A nanobody against the putative uridine kinase C227.14

The surface that the nanobody came to cover on the putative uridine kinase C227.14 of Schizosaccharomyces pombe comprised a helical face, a short strand and neighbouring loops, with a mixture of hydrophobic and charged side chains. All structures and binding outcomes here were computed, and none was measured experimentally.

Target sequence: MALQVDAPDVSSYDELYNRAVELLKHQQRVLIGLAGGPGSGKSTLCAILAKAWNERFGSEIVKIIPMDGFHYSLEELDRFDNPEKARALRGAEWTFDADLFYSLVRLMKKITDRELYAPSFDHAIGDPVVDDICVEPKNRILIFEGNYLLLNKPPWSDACKLYDIKAYLPVEHSVARARVAHRHLVSGLCATEEEAIERTDRNDMINLTFVEKNMVTPDIVLQQLRLKTVKTSSL

Starting nanobody (VHH, 117 residues): QWQLVESGGGLVQAGGSLRLSCTASGFTFSRYYMGWYRQTAGNEREWVAFITWGGKTTYADSVKGRFTISRDNAKNTVYLQMNSLKPEDTAVYYCAAIPYEGDYDYWGQGTPVTVSS

Modelled complex:
Amino acid sequence: MALQVDAPDVSSYDELYNRAVELLKHQQRVLIGLAGGPGSGKSTLCAILAKAWNERFGSEIVKIIPMDGFHYSLEELDRFDNPEKARALRGAEWTFDADLFYSLVRLMKKITDRELYAPSFDHAIGDPVVDDICVEPKNRILIFEGNYLLLNKPPWSDACKLYDIKAYLPVEHSVARARVAHRHLVSGLCATEEEAIERTDRNDMINLTFVEKNMVTPDIVLQQLRLKTVKTSSL
Amino acid sequence: QWQLVESGGGLVQAGGSLRLSCTASGFTFSRYYMGWYRQTAGNEREWVAFITWGGKTTYADSVKGRFTISRDNAKNTVYLQMNSLKPEDTAVYYCAAIPYEGDYDYWGQGTPVTVSS
Repeated sequence: MALQVDAPDVSSYDELYNRAVELLKHQQRVLIGLAGGPGSGKSTLCAILAKAWNERFGSEIVKIIPMDGFHYSLEELDRFDNPEKARALRGAEWTFDADLFYSLVRLMKKITDRELYAPSFDHAIGDPVVDDICVEPKNRILIFEGNYLLLNKPPWSDACKLYDIKAYLPVEHSVARARVAHRHLVSGLCATEEEAIERTDRNDMINLTFVEKNMVTPDIVLQQLRLKTVKTSSL
Repeated sequence: QWQLVESGGGLVQAGGSLRLSCTASGFTFSRYYMGWYRQTAGNEREWVAFITWGGKTTYADSVKGRFTISRDNAKNTVYLQMNSLKPEDTAVYYCAAIPYEGDYDYWGQGTPVTVSS
């Protein structure tokens, strides 16, 4: 009951933790949907939170399930009506298998007494890896993280009804743009800074705007993690 | 439209074996968990086995060691090999795409199995 707005020293991360722990008193598994657009730093934040919370509990109570494992494979994209467009715009909402994602959220909510599996994404291969993430009964807090987790469009919006907590990590567009363009260069997806910026503007920034305009209301808006190198381009 | 068609049921003596098949169409079979369930008259459907899209398997305790679930993604088919059958295994067996087991539109018609003592 005493959530939130009242305590000047309570960070949004502590609020998320306390709400999850309170729910664990009444249910075996707590599902957190943590959304943020491209360049928001959601994957880094989730890794930090999971490490800290697992240390507080003294067990691996938290498991992270990234949405990126639910990309259609390149082979699947090649069967689209316009495969060149599908590959070029990979990362857009419609290039993910949202039905599979929703079915796994339902599965993880319903079945808590045995091992289950979710796909991951291998960036070196550029494709999903089936059954790569093992979810065990001891993983009582599941953090789903991705761009479209709070999207107000079926089946993403149906999955929102299953999250116990909906969290959103906002990012300023200039920060997101710089981070994503840098990643495109470092990963080798783009050969030049100009190419990376153009690709970012044509794809990732469109996806960010789409999310911002079409999401359900989150339960918690998270603060950006302040790292010692809070520079969008120094990497 | 999703379609699931079970086959391979029948009458068998205790200790015997049966192999059930379920052929699927109308969805991306290789990306779904598949499962077998069974139902006796007057009871809710009971989970028997799961298989992930990557082939990892999990079994109910009552069938572990006796039943084997498998899949052939090229044929859109899931199988249940049932060995060492007991009278308690008598039921109508259904396949389903998991977790849609609560939506009857995603179930097949079932295949009856009778195990005589």

Residues are numbered sequentially along each chain, not by an antibody scheme. Every edit was made to the binder, on the best design so far, called the template. The first template was the starting nanobody, which could not be placed reliably on the target.

Design 1, Thr58Ile + Ala97Lys + Glu101Pro, decreased predicted affinity. These edits in CDR2 and CDR3 left the binding pose uncertain, so no contacts could explain the loss.

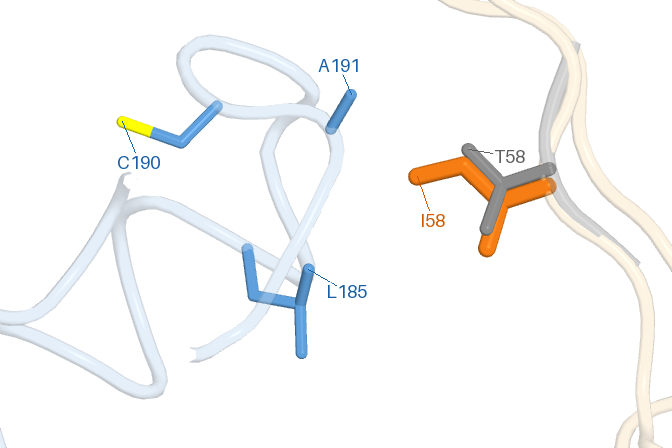
Thr58Ile near target Leu185, Cys190 and Ala191, with the old binder laid onto the new pose; in close-ups the old side chain is gray, the new one orange and target residues blue. In every panel, a dashed line is a polar contact in that particular model; some don't hold up in repeat predictions, and the text doesn't count them.

Design 2 made Thr52His + Lys56Leu in CDR2, and predicted affinity fell. Neither version had a dependable interface from which to read a cause.

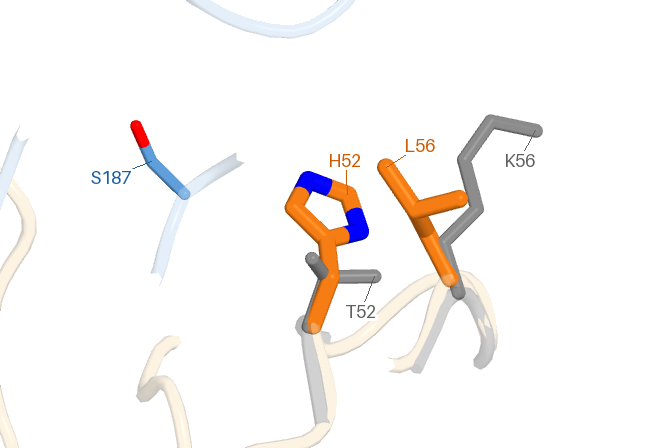
Thr52His and Lys56Leu near target Ser187, with the old binder overlaid on the new pose.

With Thr52Tyr + Glu101Arg, design 3 also lowered predicted affinity. A larger CDR2 side chain and a charge reversal in CDR3 left the placement unresolved, and the starting nanobody remained the template.

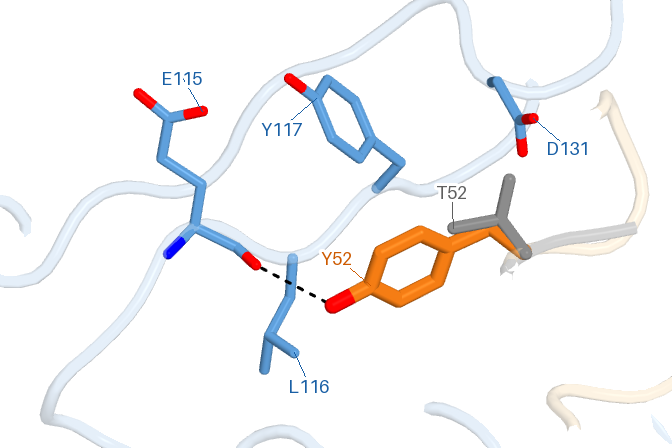
Thr52Tyr with target Glu115, Leu116, Tyr117 and Asp131.

Design 4, Phe50Trp + Ile98Val, increased predicted affinity and became the template. A well-defined pose appeared, with Trp50 in CDR2 against target Ile111, Arg114 and Leu116, and Val98 in CDR3 against target Leu107. Covering this largely hydrophobic patch plausibly helped, although the two edits were not separated.

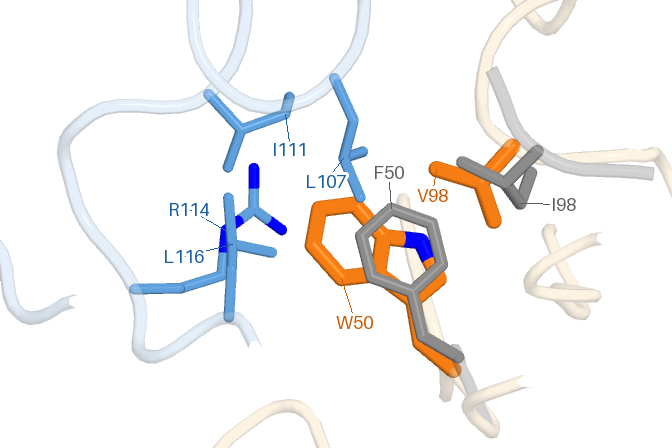
Phe50Trp and Ile98Val with target Leu107, Ile111, Arg114 and Leu116.

In design 5, Trp50Phe + Trp53Leu raised predicted affinity, and both edits were kept. The restored Phe50 still met target Ile111 and Arg114 but not Leu116. In CDR2, Trp53 had covered target Leu100, Pro119 and Val130, whereas Leu53 reached only Leu100. These reduced contacts did not explain the gain, though the smaller side chains may have been easier to seat.

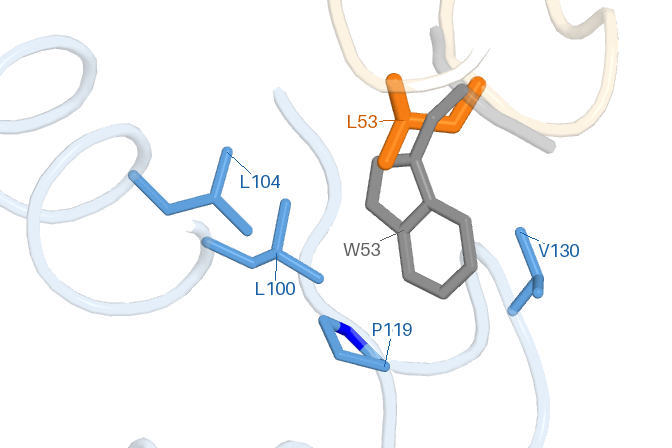
Trp53Leu with target Leu100, Leu104, Pro119 and Val130.

Design 6, Phe50Asp + Lys56Arg + Val98Ile, left predicted affinity about the same and was not adopted. Asp50 exchanged packing against target Ile111 and Arg114 for a salt bridge to Arg114. Arg56 kept the lysine's contacts with target Tyr117 and Asp131 and added a hydrogen bond to the Asp131 backbone. Ile98 stayed on target Leu107, while binder Pro99 left target Ser103. The polar gains may have only offset the lost packing.

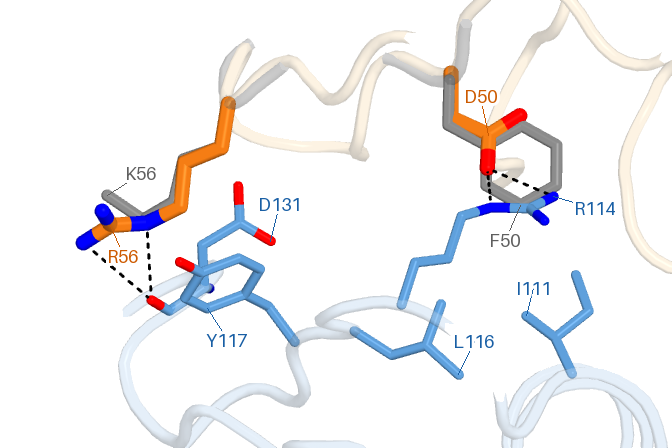
Phe50Asp and Lys56Arg with target Ile111, Arg114, Tyr117 and Asp131.

Design 7 made Val98Ile alone, with essentially no change in predicted affinity. Both branched side chains rested on target Leu107. Contacts were gained in CDR2, at binder Phe50, Thr52 and Thr58, and lost in CDR3, at Tyr100 and Glu101, suggesting a small shift with no net benefit. The template kept valine.

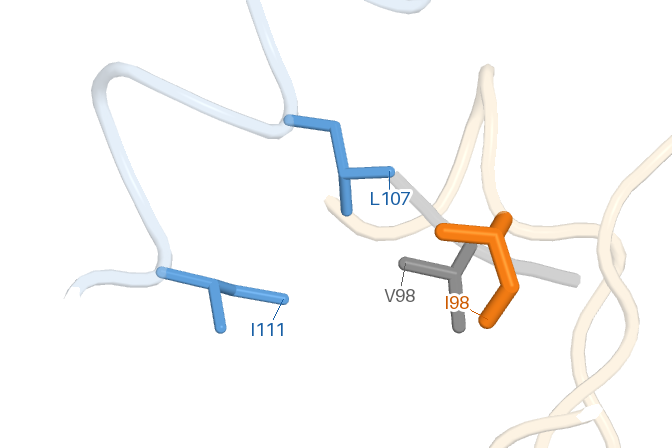
Val98Ile with target Leu107 and Ile111.

Leu53Phe, in design 8, decreased predicted affinity. Leucine had lain against target Leu100, but with phenylalanine the binder no longer had a reliable pose. The rigid ring may have fitted poorly in this template, although size alone was no explanation, since the larger tryptophan had been accommodated in design 4.

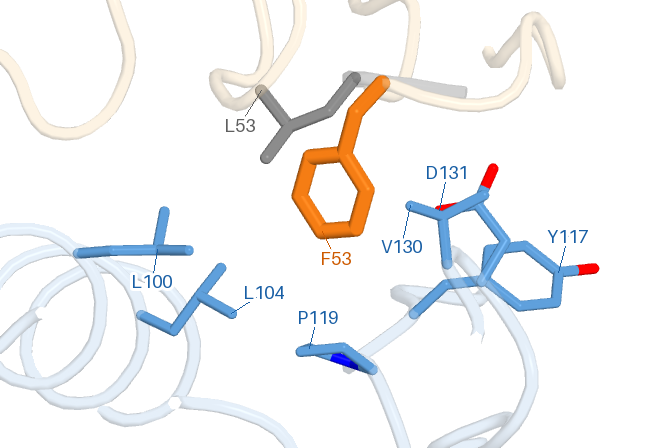
Leu53Phe with target Leu100, Leu104, Pro119 and Val130.

Design 9, Tyr100Glu, increased predicted affinity and became the template. This CDR3 tyrosine had leaned on target Arg106, and the glutamate formed a salt bridge with it instead. As the only edit, it accounted for the gain, probably because its negative charge complemented this basic part of the helix.

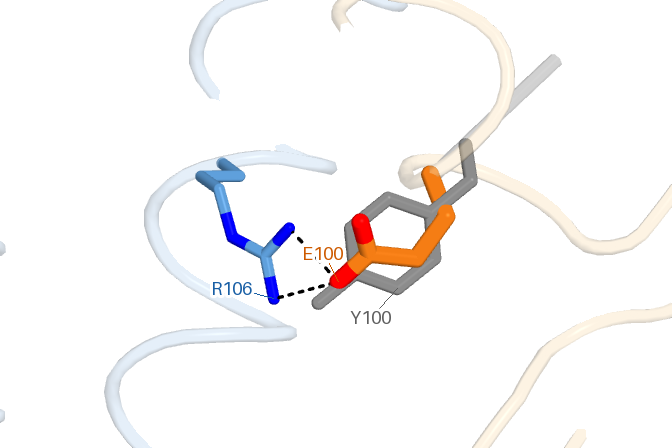
Tyr100Glu with target Arg106.

Design 10 combined Ser30Arg + Leu53Trp + Glu100Tyr, and predicted affinity went down. In CDR1, Arg30 made a salt bridge to target Glu76 where serine had made no lasting contact. Leu53 had only grazed the target, whereas Trp53 lay against target Leu100, Leu104 and Pro119. Tyr100, however, gave up the salt bridge to target Arg106. Given design 9, that loss probably outweighed the additions. The template stood.

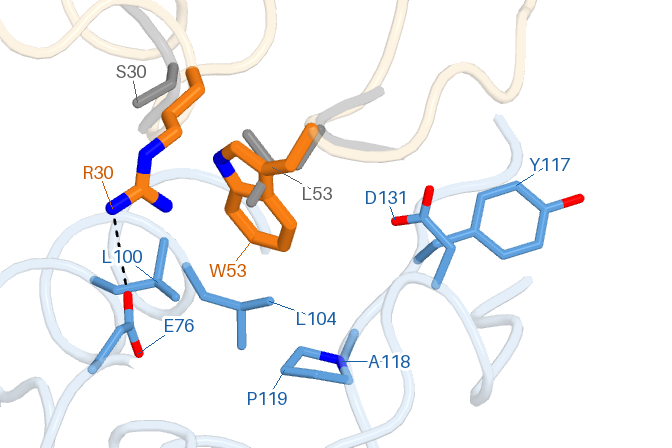
Ser30Arg and Leu53Trp with target Glu76, Leu100, Leu104 and Pro119.

Arg31His + Tyr33Leu + Phe50Gln + Thr52Gln, in design 11, left predicted affinity roughly level. His31 touched target Leu100 in place of the arginine's salt bridges to Asp97 and Asp99. Leu33 kept target Leu107 but lost Leu116 and the tyrosine's hydrogen bond to the Tyr117 backbone. The salt bridges from CDR3 to target Arg106 and Lys110 also disappeared. In return, Gln50 hydrogen-bonded to target Arg114 and the Glu115 backbone, Gln52 bonded to the target Tyr117 backbone instead of Asp131, and other binder residues gained bonds to target Arg114 and Asp131. This network apparently compensated, but the edits were not carried forward.

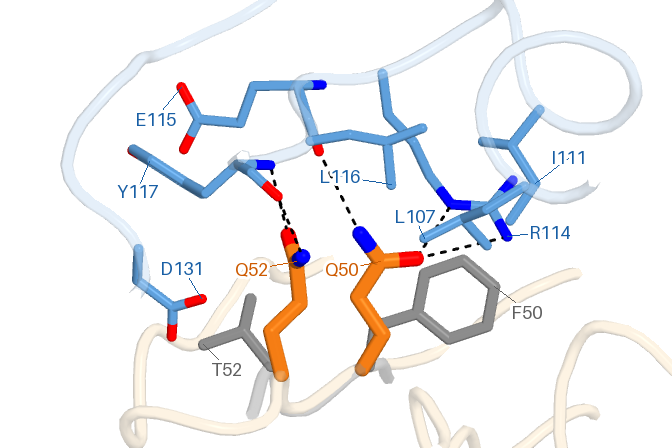
Phe50Gln and Thr52Gln with target Arg114, Glu115, Leu116, Tyr117 and Asp131.

Design 12, Arg31Gln + Gly54Lys + Gly55His + Thr58Lys, decreased predicted affinity sharply and had no trustworthy pose. In the template, Arg31 had paired with target Asp97 and Asp99, the Gly54 backbone had bonded to target Asp131 with Gly55 nearby, and Thr58 had met target Arg114. Removing the salt bridges or crowding the glycine turn could each have been responsible.

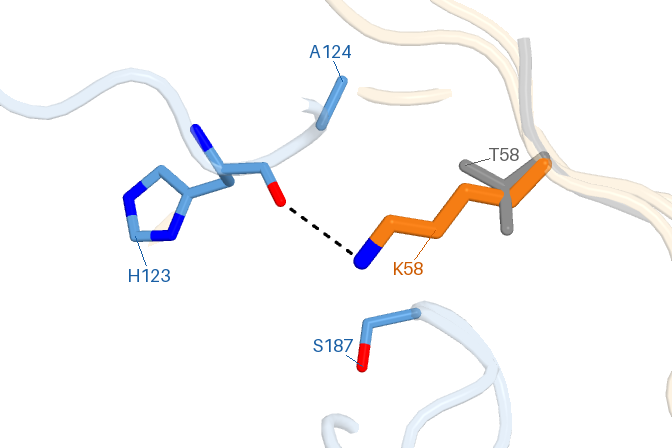
Thr58Lys near target His123, Ala124 and Ser187, with the old binder overlaid on the new pose.

Design 13, Leu53Trp + Thr58Ile + Val98Ile + Glu100Tyr + Glu101Pro, increased predicted affinity slightly and became the template. Trp53 covered target Leu100, Leu104 and Pro119, binder Arg31 gained contact with target Leu100, and position 58 moved from target Arg114 to Glu115 and Tyr117. CDR3 loosened, losing its salt bridges to target Arg106 and Lys110, so the added packing may have narrowly prevailed. This sequence differed from design 1 only in having alanine at position 97, which pointed to Lys97 as the liability there.

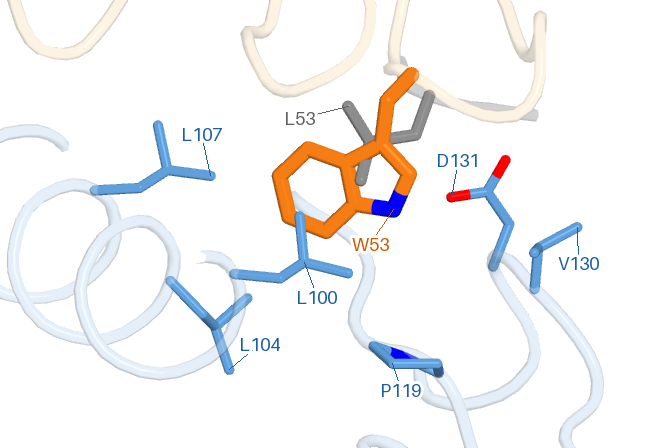
Leu53Trp with target Leu100, Leu104, Pro119 and Val130.

Thr52Arg + Trp53Met, in design 14, brought a large decrease in predicted affinity. Thr52 had hydrogen-bonded to target Asp131 beside the hydrophobic patch under Trp53, and after the edits the pose became uncertain. Arginine might have been too long for this spot despite the nearby acid, or methionine a poor substitute for the ring.

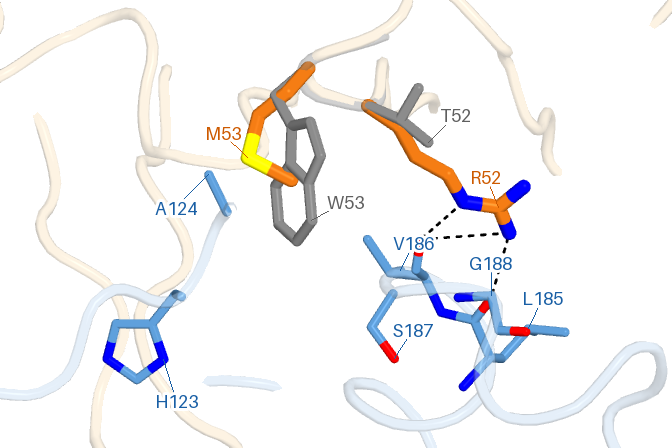
Thr52Arg and Trp53Met near target His123, Ala124 and Leu185 to Gly188, with the old binder overlaid on the new pose.

Design 15 made Ser30Arg + Ala96Thr + Tyr100Glu, and predicted affinity rose. Tyr100 had only brushed target Arg106 and Lys110, whereas Glu100 formed salt bridges with both and bonded to Arg106 through its own backbone. Binder Pro99 lost contact with target Leu107, and positions 30 and 96 made no persistent contact before or after. Glu100 was the likeliest contributor in view of design 9, though it was not isolated here. All three edits entered the template.

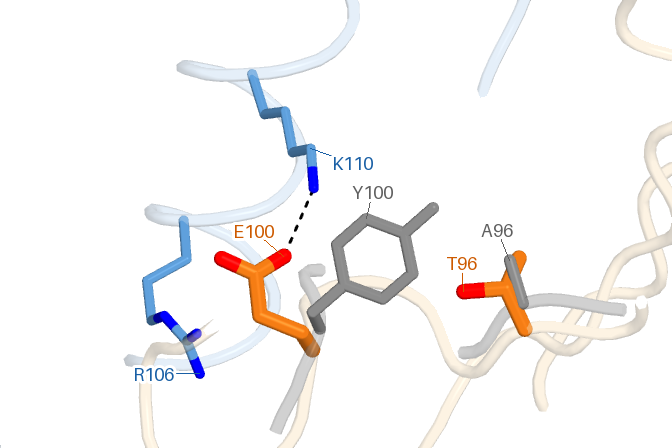
Tyr100Glu and Ala96Thr with target Arg106 and Lys110.

With Arg31Leu + Tyr33Trp + Thr52Tyr + Gly54Thr, design 16 showed a steep fall in predicted affinity and could not be placed reliably. The edits replaced the residues that had held target Asp97 and Leu100 (Arg31), target Leu107, Leu116 and the Tyr117 backbone (Tyr33), and target Asp131 (Thr52 and Gly54). Lost charge and added bulk were both plausible causes.

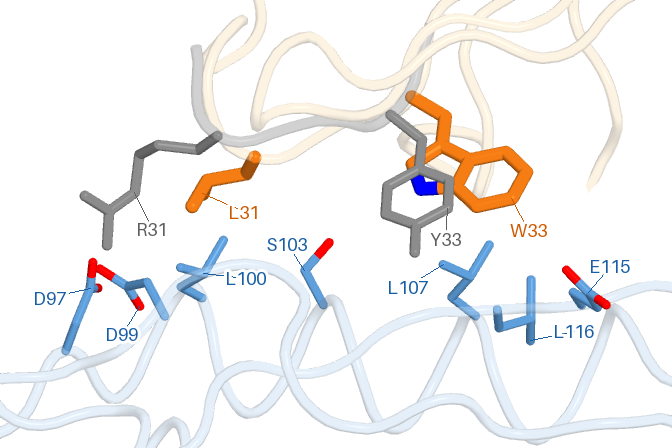
Arg31Leu and Tyr33Trp with target Asp97, Asp99, Leu100, Leu107 and Leu116.

Design 17, Gly35Ser + Trp53Leu + Thr96Ala, made little difference to predicted affinity, and the template was retained. Leu53 kept target Leu104 but lost Leu100, while positions 35 and 96 had no stable contact. Packing thinned at binder Phe50, Thr52 and Ile58, perhaps balanced by new salt bridges from binder Arg30 to target Glu76 and Asp97.

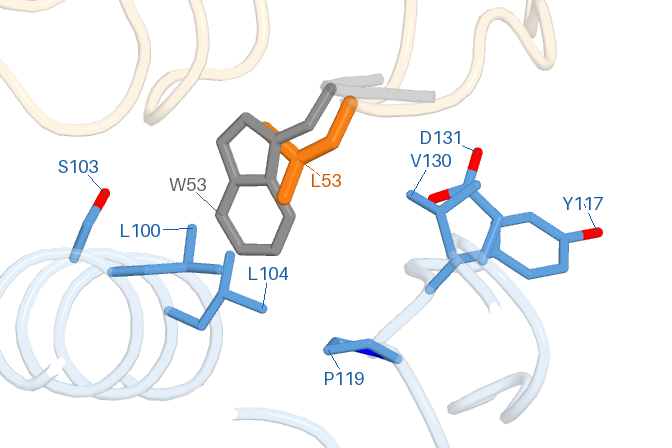
Trp53Leu with target Leu100, Ser103, Leu104 and Pro119.

Design 18, Arg31Lys + Gly54Lys + Ile98Val + Pro99Phe + Asp103Tyr, greatly decreased predicted affinity and left no clear pose. Binder Arg31 had paired with target Asp97, Gly54 had bonded to target Asp131, and Pro99 had sat against target Ser103 and Arg106. Valine at 98 had been tolerated earlier and binder Asp103 had no regular contact, so suspicion fell mainly on the other three edits.

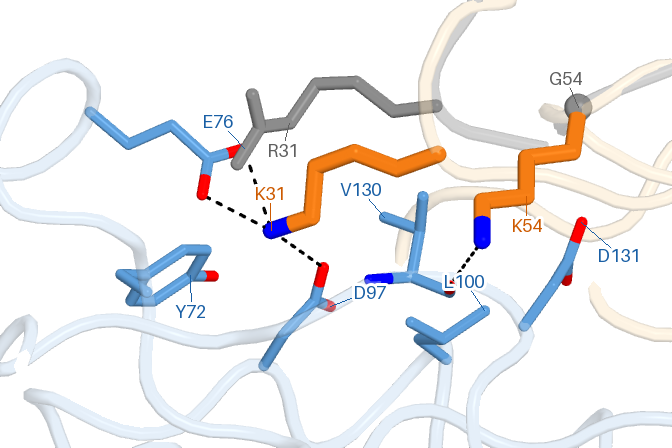
Arg31Lys and Gly54Lys near target Glu76, Asp97, Leu100 and Asp131, with the old binder overlaid on the new pose.

In design 19, Trp53Phe + Ile58Gln + Thr96Ala + Tyr104Phe + Tyr106His gave a slight increase in predicted affinity and was kept. Phe53 preserved the contacts with target Leu100 and Leu104, so its effect in design 8 apparently depended on the surrounding sequence. Gln58 gave up target Tyr117 but stayed against Glu115 and hydrogen-bonded to its backbone. Binder positions 96, 104 and 106 made no lasting contact. Elsewhere, binder Arg30 gained salt bridges to target Glu76 and Asp97, and Arg31 gained packing against target Asp99. No single edit could be credited.

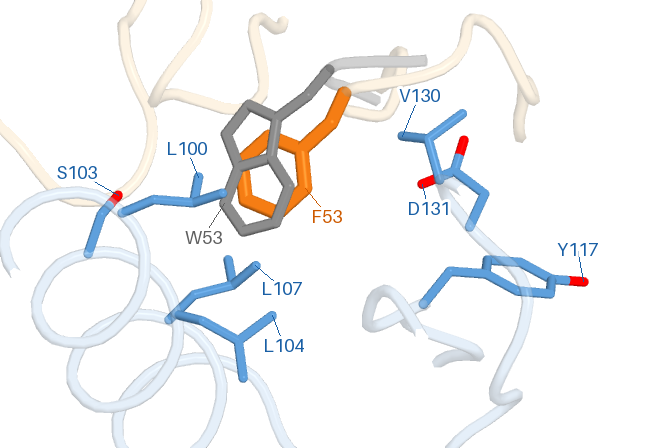
Trp53Phe with target Leu100, Ser103, Leu104 and Leu107.

Design 19 was the best overall, with a confidently modelled interface and far higher predicted affinity than the start. Its net edits were Ser30Arg + Trp53Phe + Thr58Gln + Tyr100Glu + Glu101Pro + Tyr104Phe + Tyr106His.

Final sequence: QWQLVESGGGLVQAGGSLRLSCTASGFTFRRYYMGWYRQTAGNEREWVAFITFGGKTQYADSVKGRFTISRDNAKNTVYLQMNSLKPEDTAVYYCAAIPEPGDFDHWGQGTPVTVSS

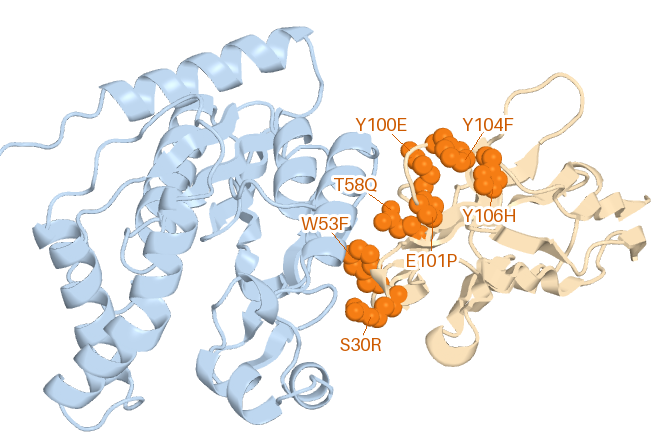
The whole final complex, with the target pale blue, the binder pale orange and side chains that differ from the start as orange spheres.

The predictions favored a hydrophobic centre flanked by complementary charges. At the centre, binder Tyr33, Pro99 and a branched residue at 98 covered target Leu107, and Phe50 met target Ile111 and Arg114. A hydrophobic residue at 53 covered target Leu100 and Leu104, with the choice among leucine, phenylalanine and tryptophan depending on context. On one flank, glutamate at binder position 100 faced target Arg106 and Lys110 and was the best-supported edit. On the other, binder Arg31 and, less certainly, Arg30 faced the acidic patch of target Glu76, Asp97 and Asp99. Binder Tyr33 and Gln58 added hydrogen bonds to the target backbone.

Near target Asp131, the predictions favored keeping the small binder residues Thr52 and Gly54. Glutamine at 52 was tolerated in one combination, but histidine, tyrosine or arginine there, and every replacement of Gly54, occurred only in designs with lower predicted affinity, always alongside other edits. The predictions argued against those substitutions, against lysine at binder position 97, and against altering Arg31 and the CDR2 glycine turn together.